# Designing a minibinder against the endoribonuclease EndoA

Our target was the endoribonuclease EndoA from an unclassified Clostridium.

Target sequence: MKKEKYEIGDIVFVSKYKYENGEDGNNHLFVIISNDNEYIPIEYFGMIVSSQIKKAKYKSNVKIIKNNENGLHQDSIVKCDYIYKFPSKNIVMKIGRVDIDDYLKFIEIYNKFLEKVNEKITEKINL

Starting binder sequence: MKEEILEAVKEAFSLVKRLLRRGNVEAQRVFRKAAREIEEAKSLEEAMRIVERTKKKLEKMLQ

Computed backbone of the complex, before any changes:
């Protein structure tokens, strides 16, 4: 088994992961946003990259334009509303990397989404 | 009782933010699950039970 280190901003193809509801997910692209802080990480955290470009209309989704650095075959979206966990052994390959401005935008939107979740609870209690 | 629940929610969210700063991404899942359960709660008593259980879980995760 090769020991590989992936960096924040890398776009990777992951063979197996779990959806938020616990169901199995297979064969999807993720942008790495953090890791387990080990010298050679065994777990990574990432956001889904999807080719369903029409979903860019949702506020938590960010459109990214394909380019040579990110390695995308087509314009895509990053779903910034949830951070997934997957083991390094399930990463099949790196296809490219997003730039720092994109990464910072993903994190900003993620944080805003969490604030909205908190606000929704407050609204429900007040009803 | 509304004020008590809202204060507990504020405390739980503060714990979530602290956990996320430490890299504990699981805190997001715990909080989002609680939000879904509260959305379906049929009473303020049920909502309070959900928030207190959530707060205790998040506190243990900080330890």
């Amino acid at each position: 088994m090769k020991k590989e280190k992936y960096e924040i901003g890398d776009i990777v193809f992951v063979s197996k992961y779990k959806y938020e509801n616990g169901e199995d997910g297979n064969n999807h692209l993720f942008v790495i946003i953090s890791n387990d802080n080990e010298y050679i990480p065994i777990e990574y955290f990432g956001m889904i990259v999807s080719s369903q470009i029409k979903k860019a209309k949702y506020k938590s989704n960010v459109k990214i334009i394909k380019n040579n650095e990110n390695g995308l075959h087509q314009d895509s979206i990053v779903k910034c509303d949830y951070i997934y966990k997957f083991p390094s052994k399930n990463i099949v390959m790196k296809i490219g990397r997003v730039d720092i401005d994109d990464y910072l935008k993903f994190i900003e939107i993620y944080n805003k989404f969490l604030e909205k979740v908190n606000e929704k609870i407050t609204e429900k209690i007040n009803l | 009782m509304k004020e008590e629940i809202l204060e507990a929610v504020k405390e739980a969210f503060s714990l979530v933010k602290r956990l996320l700063r430490r890299g504990n991404v699981e805190a997001q899942r715990v909080f989002r699950k609680a939000a879904r359960e509260i959305e379906e709660a049929k009473s303020l008593e049920e909502a309070m039970r959900i928030v207190e259980r959530t707060k205790k879980k998040l506190e243990k995760m900080l330890q």

Every structure and every effect on binding described here came from computation, and none was measured in an experiment.

## Trial 1: L20S+A47V

We begin with L20S+A47V. Binder L20 had grazed target Y110 and L114, and binder A47 had grazed target I125. The variant was far less likely to bind, by the model. V47 settled against I125, but S20 made no lasting contact. Despite new contacts elsewhere, binder Q28 lost its hydrogen bond to the target I83 backbone, and binder R32 its salt bridge to target E20, perhaps because the binder shifted.

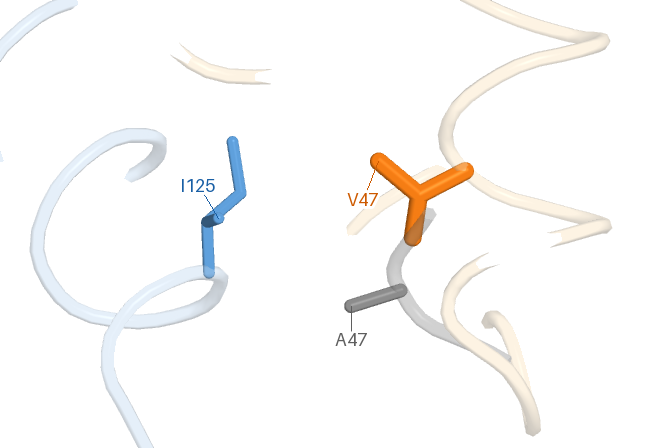
A47V beside target I125, with the old side chain in gray, the new one in orange and target residues in blue. Only one of the repeated predictions is pictured each time, with dashes for its possible hydrogen bonds; the text follows the consensus of the predictions, so the two can differ.

## Trial 2: F13K+R32H+A35E

Binder F13 had rested on target L114, E115 and N118, and binder A35 on target I121. Binder R32 had engaged target E20, Y82 and the D81 backbone. Together, these edits were expected to hurt badly. No reliable binding arrangement emerged. Two new charges at nonpolar contacts offered a plausible explanation.

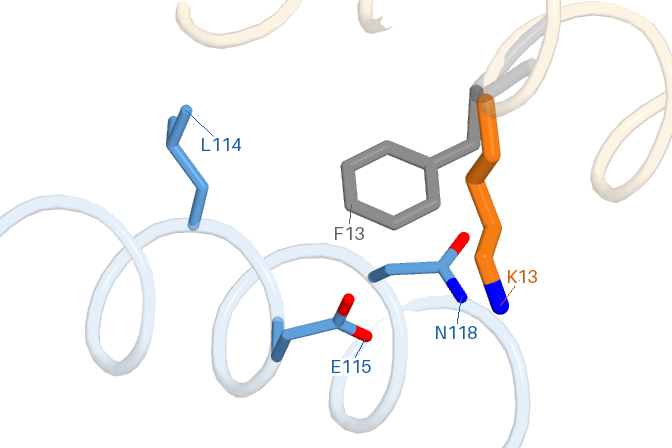
F13K overlaid on the earlier design's pose, near target L114, E115 and N118.

## Trial 3: I5V+R32N

Here the edits shortened binder I5, which lay against target I125, and binder R32, the partner of target E20, D81 and Y82. By the model, binding became much less likely. V5 still reached I125, but N32 only brushed target V117, and binder Q28 lost its backbone hydrogen bond. Asparagine probably gave up arginine's interactions while offering little in return.

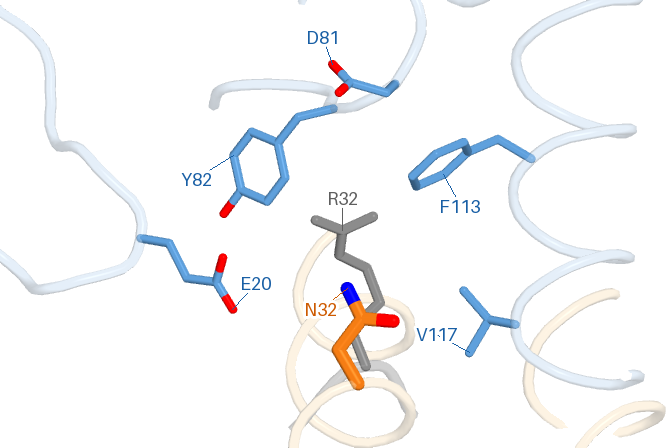
R32N among target E20, D81, Y82, F113 and V117.

## Trial 4: E26D+R32L

Binder E26 had no regular partner, while binder R32 held its salt bridge to target E20 and its contacts with D81 and Y82. This variant was more likely to bind, by the model, and became the baseline. D26 lightly touched target K85, and L32 nestled against target Y82, F113 and V117. Notice those three side chains: covering their nonpolar surfaces may have outweighed the salt bridge, although either edit could have contributed.

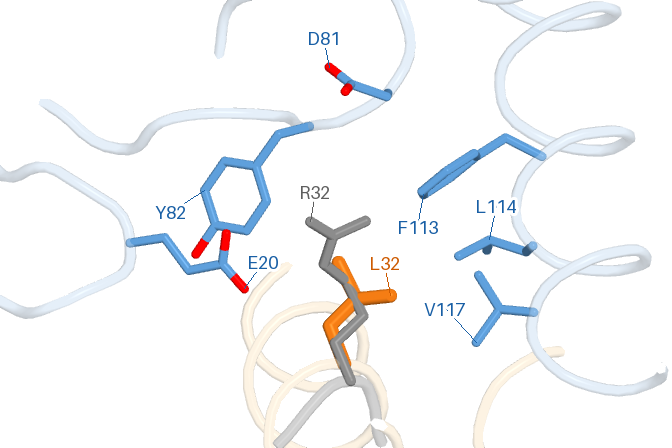
R32L among target E20, D81, Y82, F113, L114 and V117.

## Trial 5: F13V+I38Y

This pair shrank binder F13, next to target L114, E115 and N118, and enlarged binder I38, next to target I121. It was expected to hurt severely. The model could not place the binder with confidence. Valine may have left a gap along the target helix, or tyrosine may have crowded it.

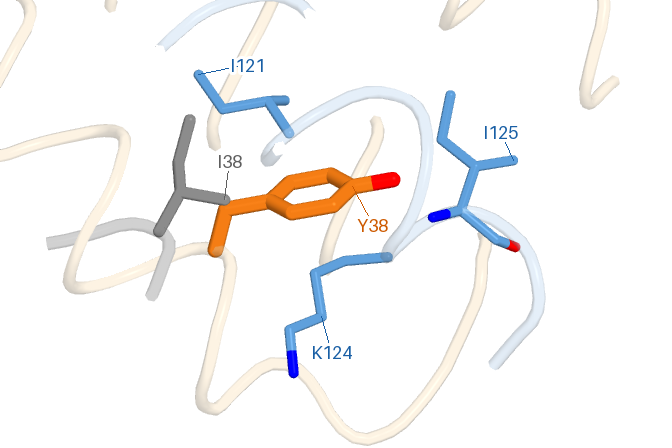
I38Y near target I121, K124 and I125.

## Trial 6: F13Y+L20Y

Tyrosines replaced binder F13, on target L114, E115 and N118, and binder L20, on target Y110. The result was much less likely to bind, by the model. Yet Y13 kept its neighbors and added a hydrogen bond to the E115 backbone, Y20 met target I107 instead, and further hydrogen bonds appeared elsewhere. These contacts did not explain the loss.

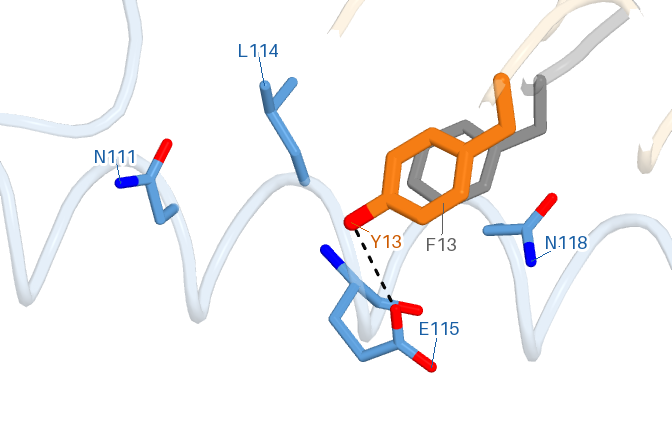
F13Y beside target N111, L114, E115 and N118.

## Trial 7: V25K+R29I

Binder V25 had sat against target F45 and I83, while binder R29 had skimmed target Y82. We could expect these edits to hurt a great deal. K25 kept only F45, I29 still just skimmed Y82, and binder Q28 lost contact with that ring. A long, charged lysine was probably a poor substitute for valine on this hydrophobic patch.

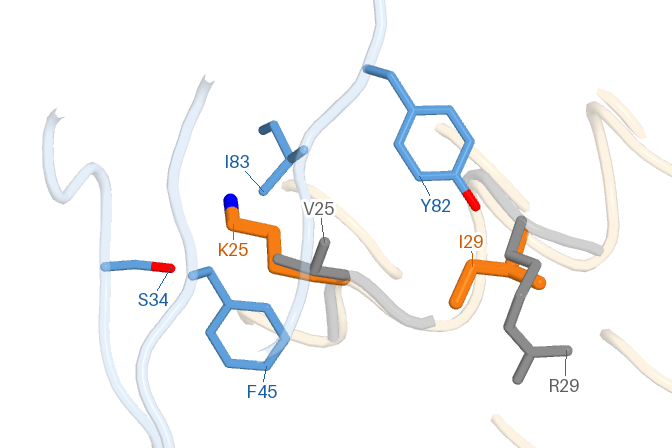
V25K+R29I with target S34, F45, Y82 and I83.

## Trial 8: I5F+Q28Y+R36N

Binder I5 had touched target I125, and binder R36 had formed a salt bridge with target E20. Binder Q28 had lain against target Y82 and I83, hydrogen bonding to the I83 backbone and Y110. The model made this variant far less likely to bind and found no dependable placement for it. Tyrosine could hardly reproduce glutamine's bonding geometry, but the added bulk at position 5 or the lost charge at 36 may also have mattered.

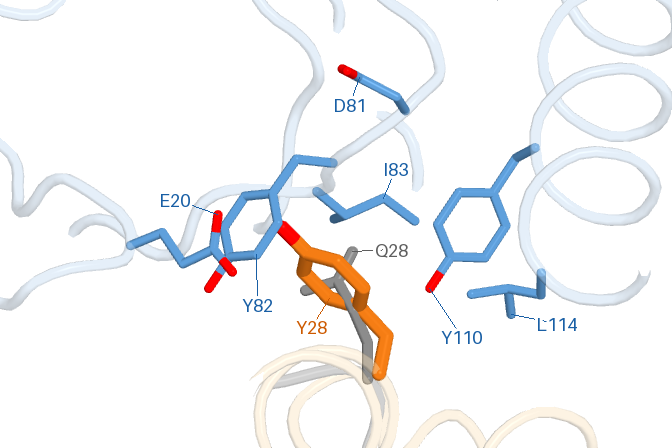
Q28Y overlaid on the earlier design's pose, near target E20, D81, Y82, I83, Y110 and L114.

## Trial 9: D26A+L32N

Binder D26 had been in light contact with target K85, and binder L32 had covered target Y82, F113 and V117. Replacing both was expected to hurt considerably. A26 found no consistent partner, and N32 traded the nonpolar cluster for a hydrogen bond to target E20. That looked like a poor exchange, even with binder L20 now meeting target L114.

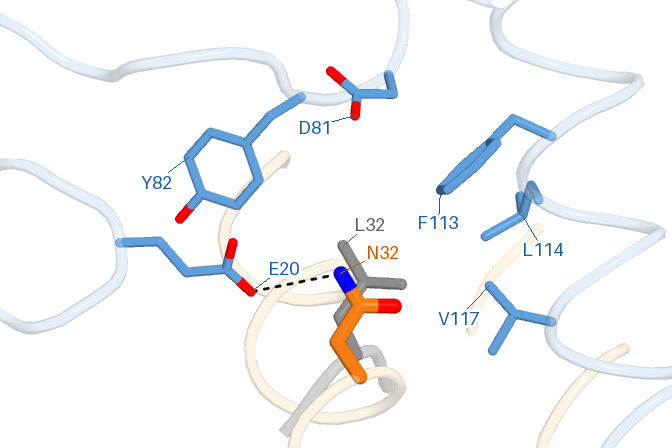
L32N among target E20, D81, Y82, F113, L114 and V117.

## Trial 10: F31L+T54A

Binder F31 had spanned target V117, N118 and I121, whereas binder T54, in the third helix, had no stable partner. The pair was expected to help, and we carried it forward as the baseline. L31 kept only V117, A54 stayed out of contact, and binder K2 lost touch with target I125. Fewer contacts did not explain a gain, though the smaller side chains may have let the helices sit more comfortably.

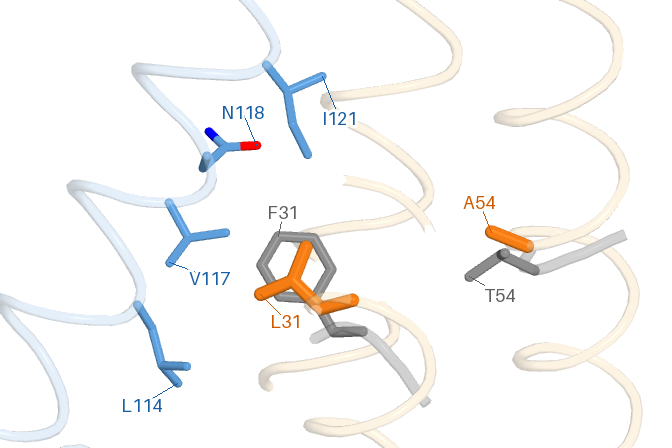
F31L+T54A, shown with target L114, V117, N118 and I121.

## Trial 11: D26L+E39Y

In this baseline, binder D26 formed a salt bridge with target K85, and the backbone of binder E39 hydrogen bonded to target K124. With both replaced, binding was far less likely, by the model. Y39 preserved the backbone bond, but L26 lost K85, and binder Q28 no longer nestled against target I83. Removing the charge pair plausibly contributed.

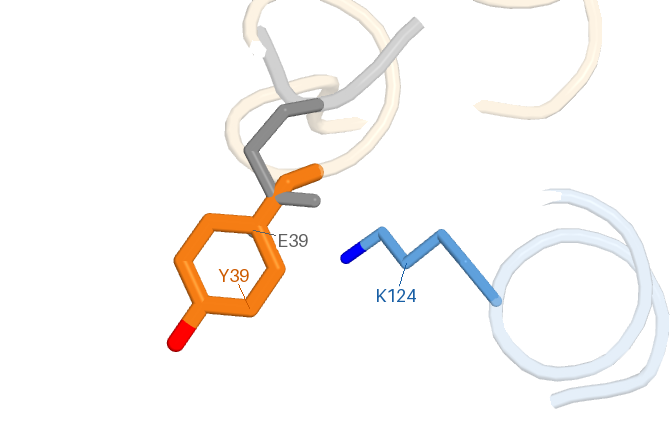
E39Y beside target K124.

## Trial 12: L6F+F13Y+A35L

Three binder residues grew: L6, on target T122 and I125; F13, on target L114, E115 and N118; and A35, on target I121. The combination was expected to hurt greatly. F6 added target N126, Y13 bonded to the E115 backbone, and L35 added target V117 and K120. However, binder I38 lost I121 and binder E39 lost its bond to target K124. The extra bulk may have wedged that end of the interface apart.

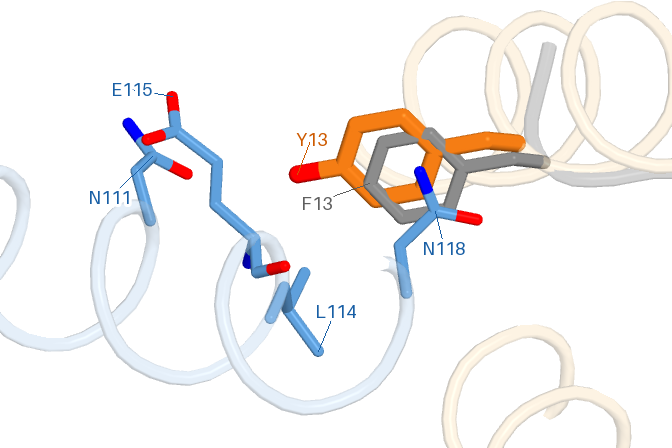
F13Y with target N111, L114, E115 and N118.

## Trial 13: L32I+E39G

Binder L32 had contacted target Y82, F113 and V117, and binder E39 had bonded through its backbone to target K124. By the model, this variant was less likely to bind. G39 retained that bond, while I32 reached only Y82. Isoleucine branches closer to the backbone than leucine, so shape seemed to matter alongside hydrophobicity. Glycine may also have loosened the helix.

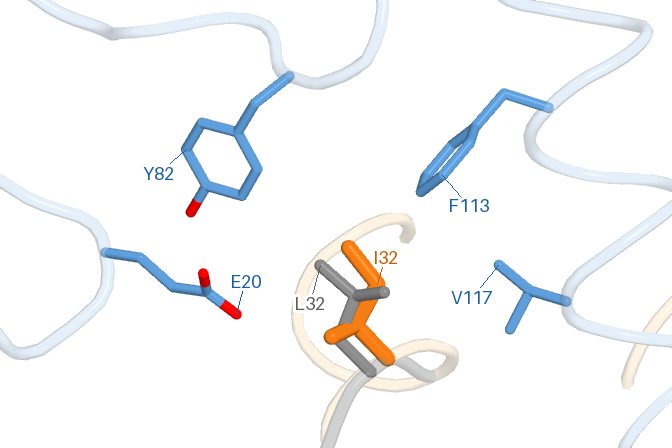
L32I among target E20, Y82, F113 and V117.

## Trial 14: L6M+D26E

Next came binder L6, against target T122 and I125, and binder D26, paired with target K85. Lengthening both was expected to hurt substantially. M6 kept its neighbors and added target N126, and E26 kept the salt bridge. The contacts left this unexplained, though more flexible side chains can cost more to hold in place.

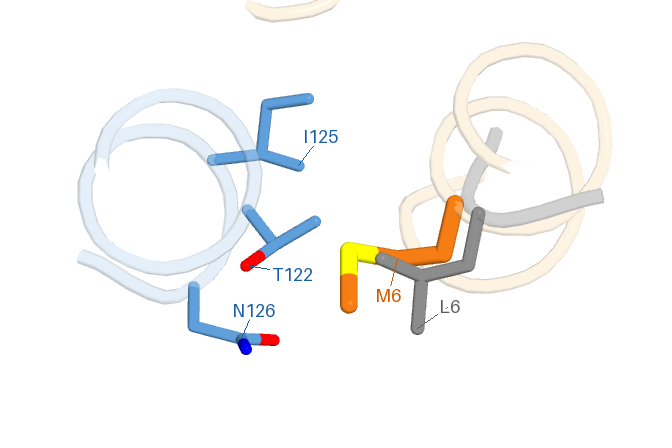
L6M beside target T122, I125 and N126.

## Trial 15: L31R+L44I

Binder L31 had leaned on target V117, and binder L44 had only grazed target I125. The edited binder was much less likely to bind, by the model, which gave it no trustworthy position on the target. Forcing arginine's charge into a nonpolar site seemed the likelier cause.

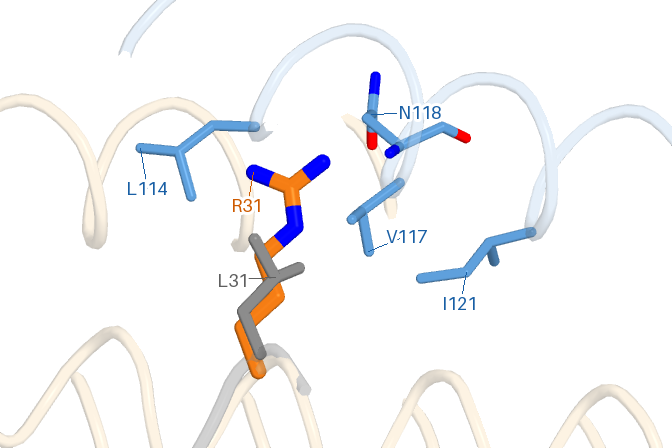
L31R overlaid on the earlier design's pose, near target L114, V117, N118 and I121.

## Trial 16: K2R+Q28F

Binder K2 had touched target N126 and bonded to its backbone. Binder Q28 had contacted target Y82 and held hydrogen bonds to the I83 backbone and Y110. These edits were expected to hurt heavily. The binding arrangement became uncertain. Phenylalanine could make neither of glutamine's hydrogen bonds, which made it the stronger suspect.

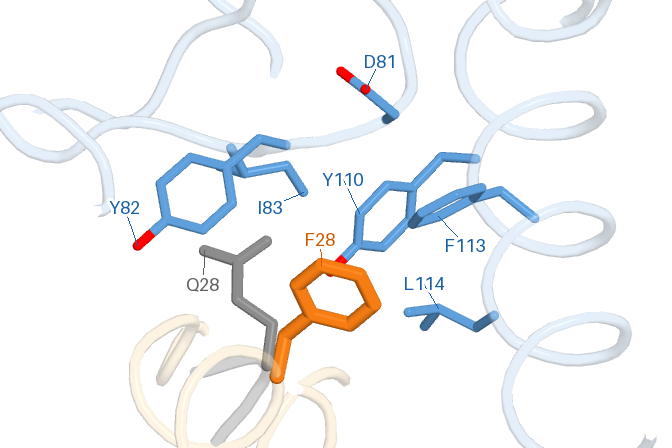
Q28F overlaid on the earlier design's pose, near target D81, Y82, I83, Y110, F113 and L114.

## Trial 17: K2E+L6M

This trial reversed the charge of binder K2, which bonded to the target N126 backbone, and replaced binder L6, on target T122 and I125. Binding became less likely, by the model. E2 had no persistent partner, and M6 kept only T122. Unlike lysine, glutamate cannot donate a hydrogen bond to a backbone carbonyl, which may have loosened the hold on the target's tail.

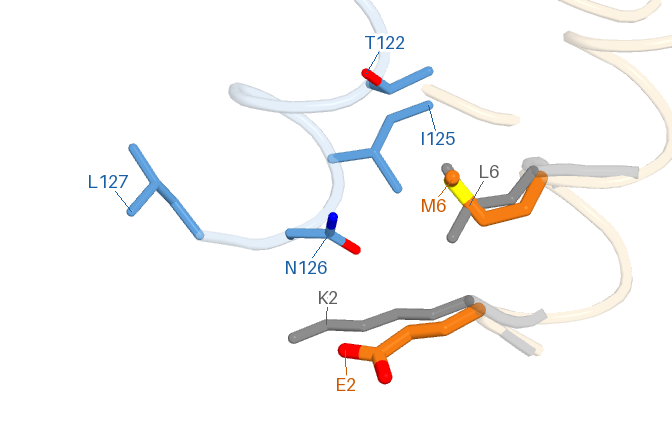
K2E+L6M near target T122, I125, N126 and L127.

## Trial 18: K2R+G23N+R29K

Binder K2 had bonded to the target N126 backbone. Binder G23, in a loop, had brushed target F45, and binder R29 had brushed target E20 and Y82. The three edits were expected to help, giving us a new baseline.

R2 lay against target I125 and N126 and bonded to the I125 backbone. N23 met F45 and hydrogen bonded to target N37 and the N35 backbone, while K29 settled on Y82. Binder V25 also gained target K85, and binder L31 gained target L114. Asparagine plausibly supplied an anchor that glycine could not, though no edit was tested alone. R2's presence here also pointed toward Q28F as the problem in trial 16.

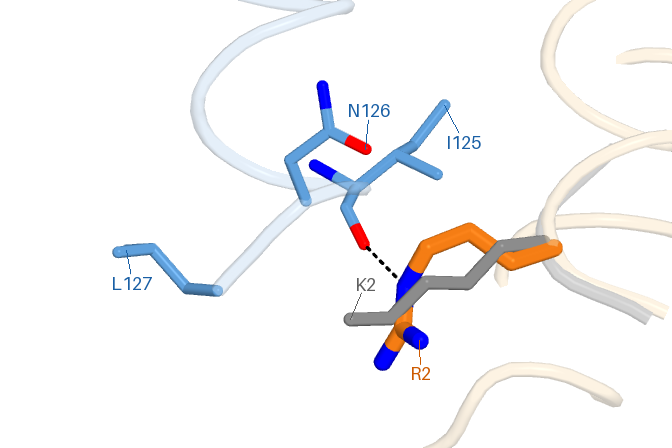
K2R beside target I125, N126 and L127.

## Trial 19: F13H+Q28A

Binder F13 had covered target L114, E115 and N118, while binder Q28 had contacted target Y82 and bonded to I83 and Y110. By the model, this variant was far less likely to bind, so the baseline stood. No convincing complex was predicted. Histidine made one contact more polar and alanine removed the other's hydrogen bonding group, and either could have been responsible.

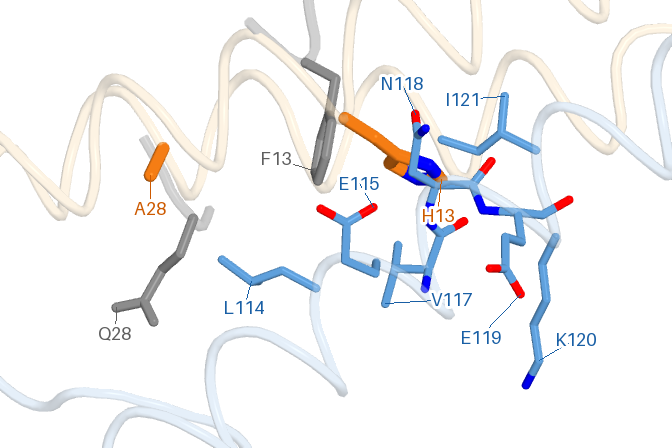
F13H+Q28A overlaid on the earlier design's pose, near target L114, E115, V117, N118, E119, K120 and I121.

## What this target wants from a binder

The best design came from trial 18 and carried K2R+G23N+E26D+R29K+F31L+R32L+T54A. It had a confidently predicted interface and was far more likely to bind than the start, by the model.

Final binder sequence: MREEILEAVKEAFSLVKRLLRRNNVDAQKVLLKAAREIEEAKSLEEAMRIVERAKKKLEKMLQ

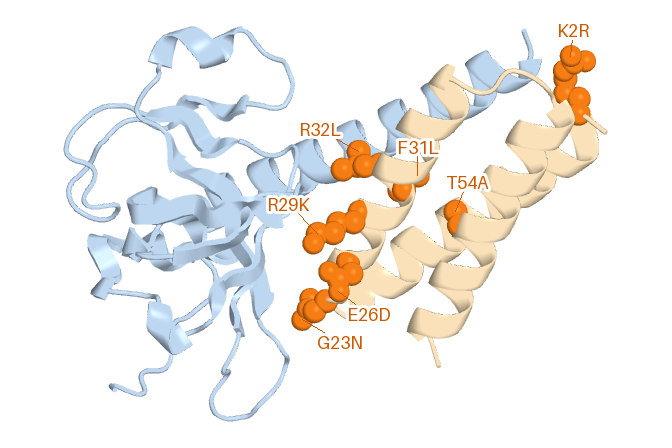
The whole final complex, with the target in pale blue, the binder in pale orange and side chains that differ from the start as orange spheres.

The predictions favored well-fitted nonpolar side chains along the target helix running from Y110 to I125. Binder L20, F13, L31 and L32 covered its earlier part, with L32 also reaching target Y82. Binder V9, A35 and I38 met target I121, and binder I5 and L6 met target I125. Away from that helix, binder V25 covered target F45 and I83.

They also favored specific polar anchors on the binder: Q28 for target I83 and Y110, N23 for target N35 and N37, D26 for target K85, R36 for target E20, and R2 for the target I125 backbone.

Every variant that replaced binder F13 or Q28 fared far worse in the predictions, although edits always came in groups, so individual blame remained an inference. With that caution, the predictions favored keeping both, and avoiding charges at nonpolar contacts, extra bulk against target I121, and asparagine or isoleucine in place of binder L32.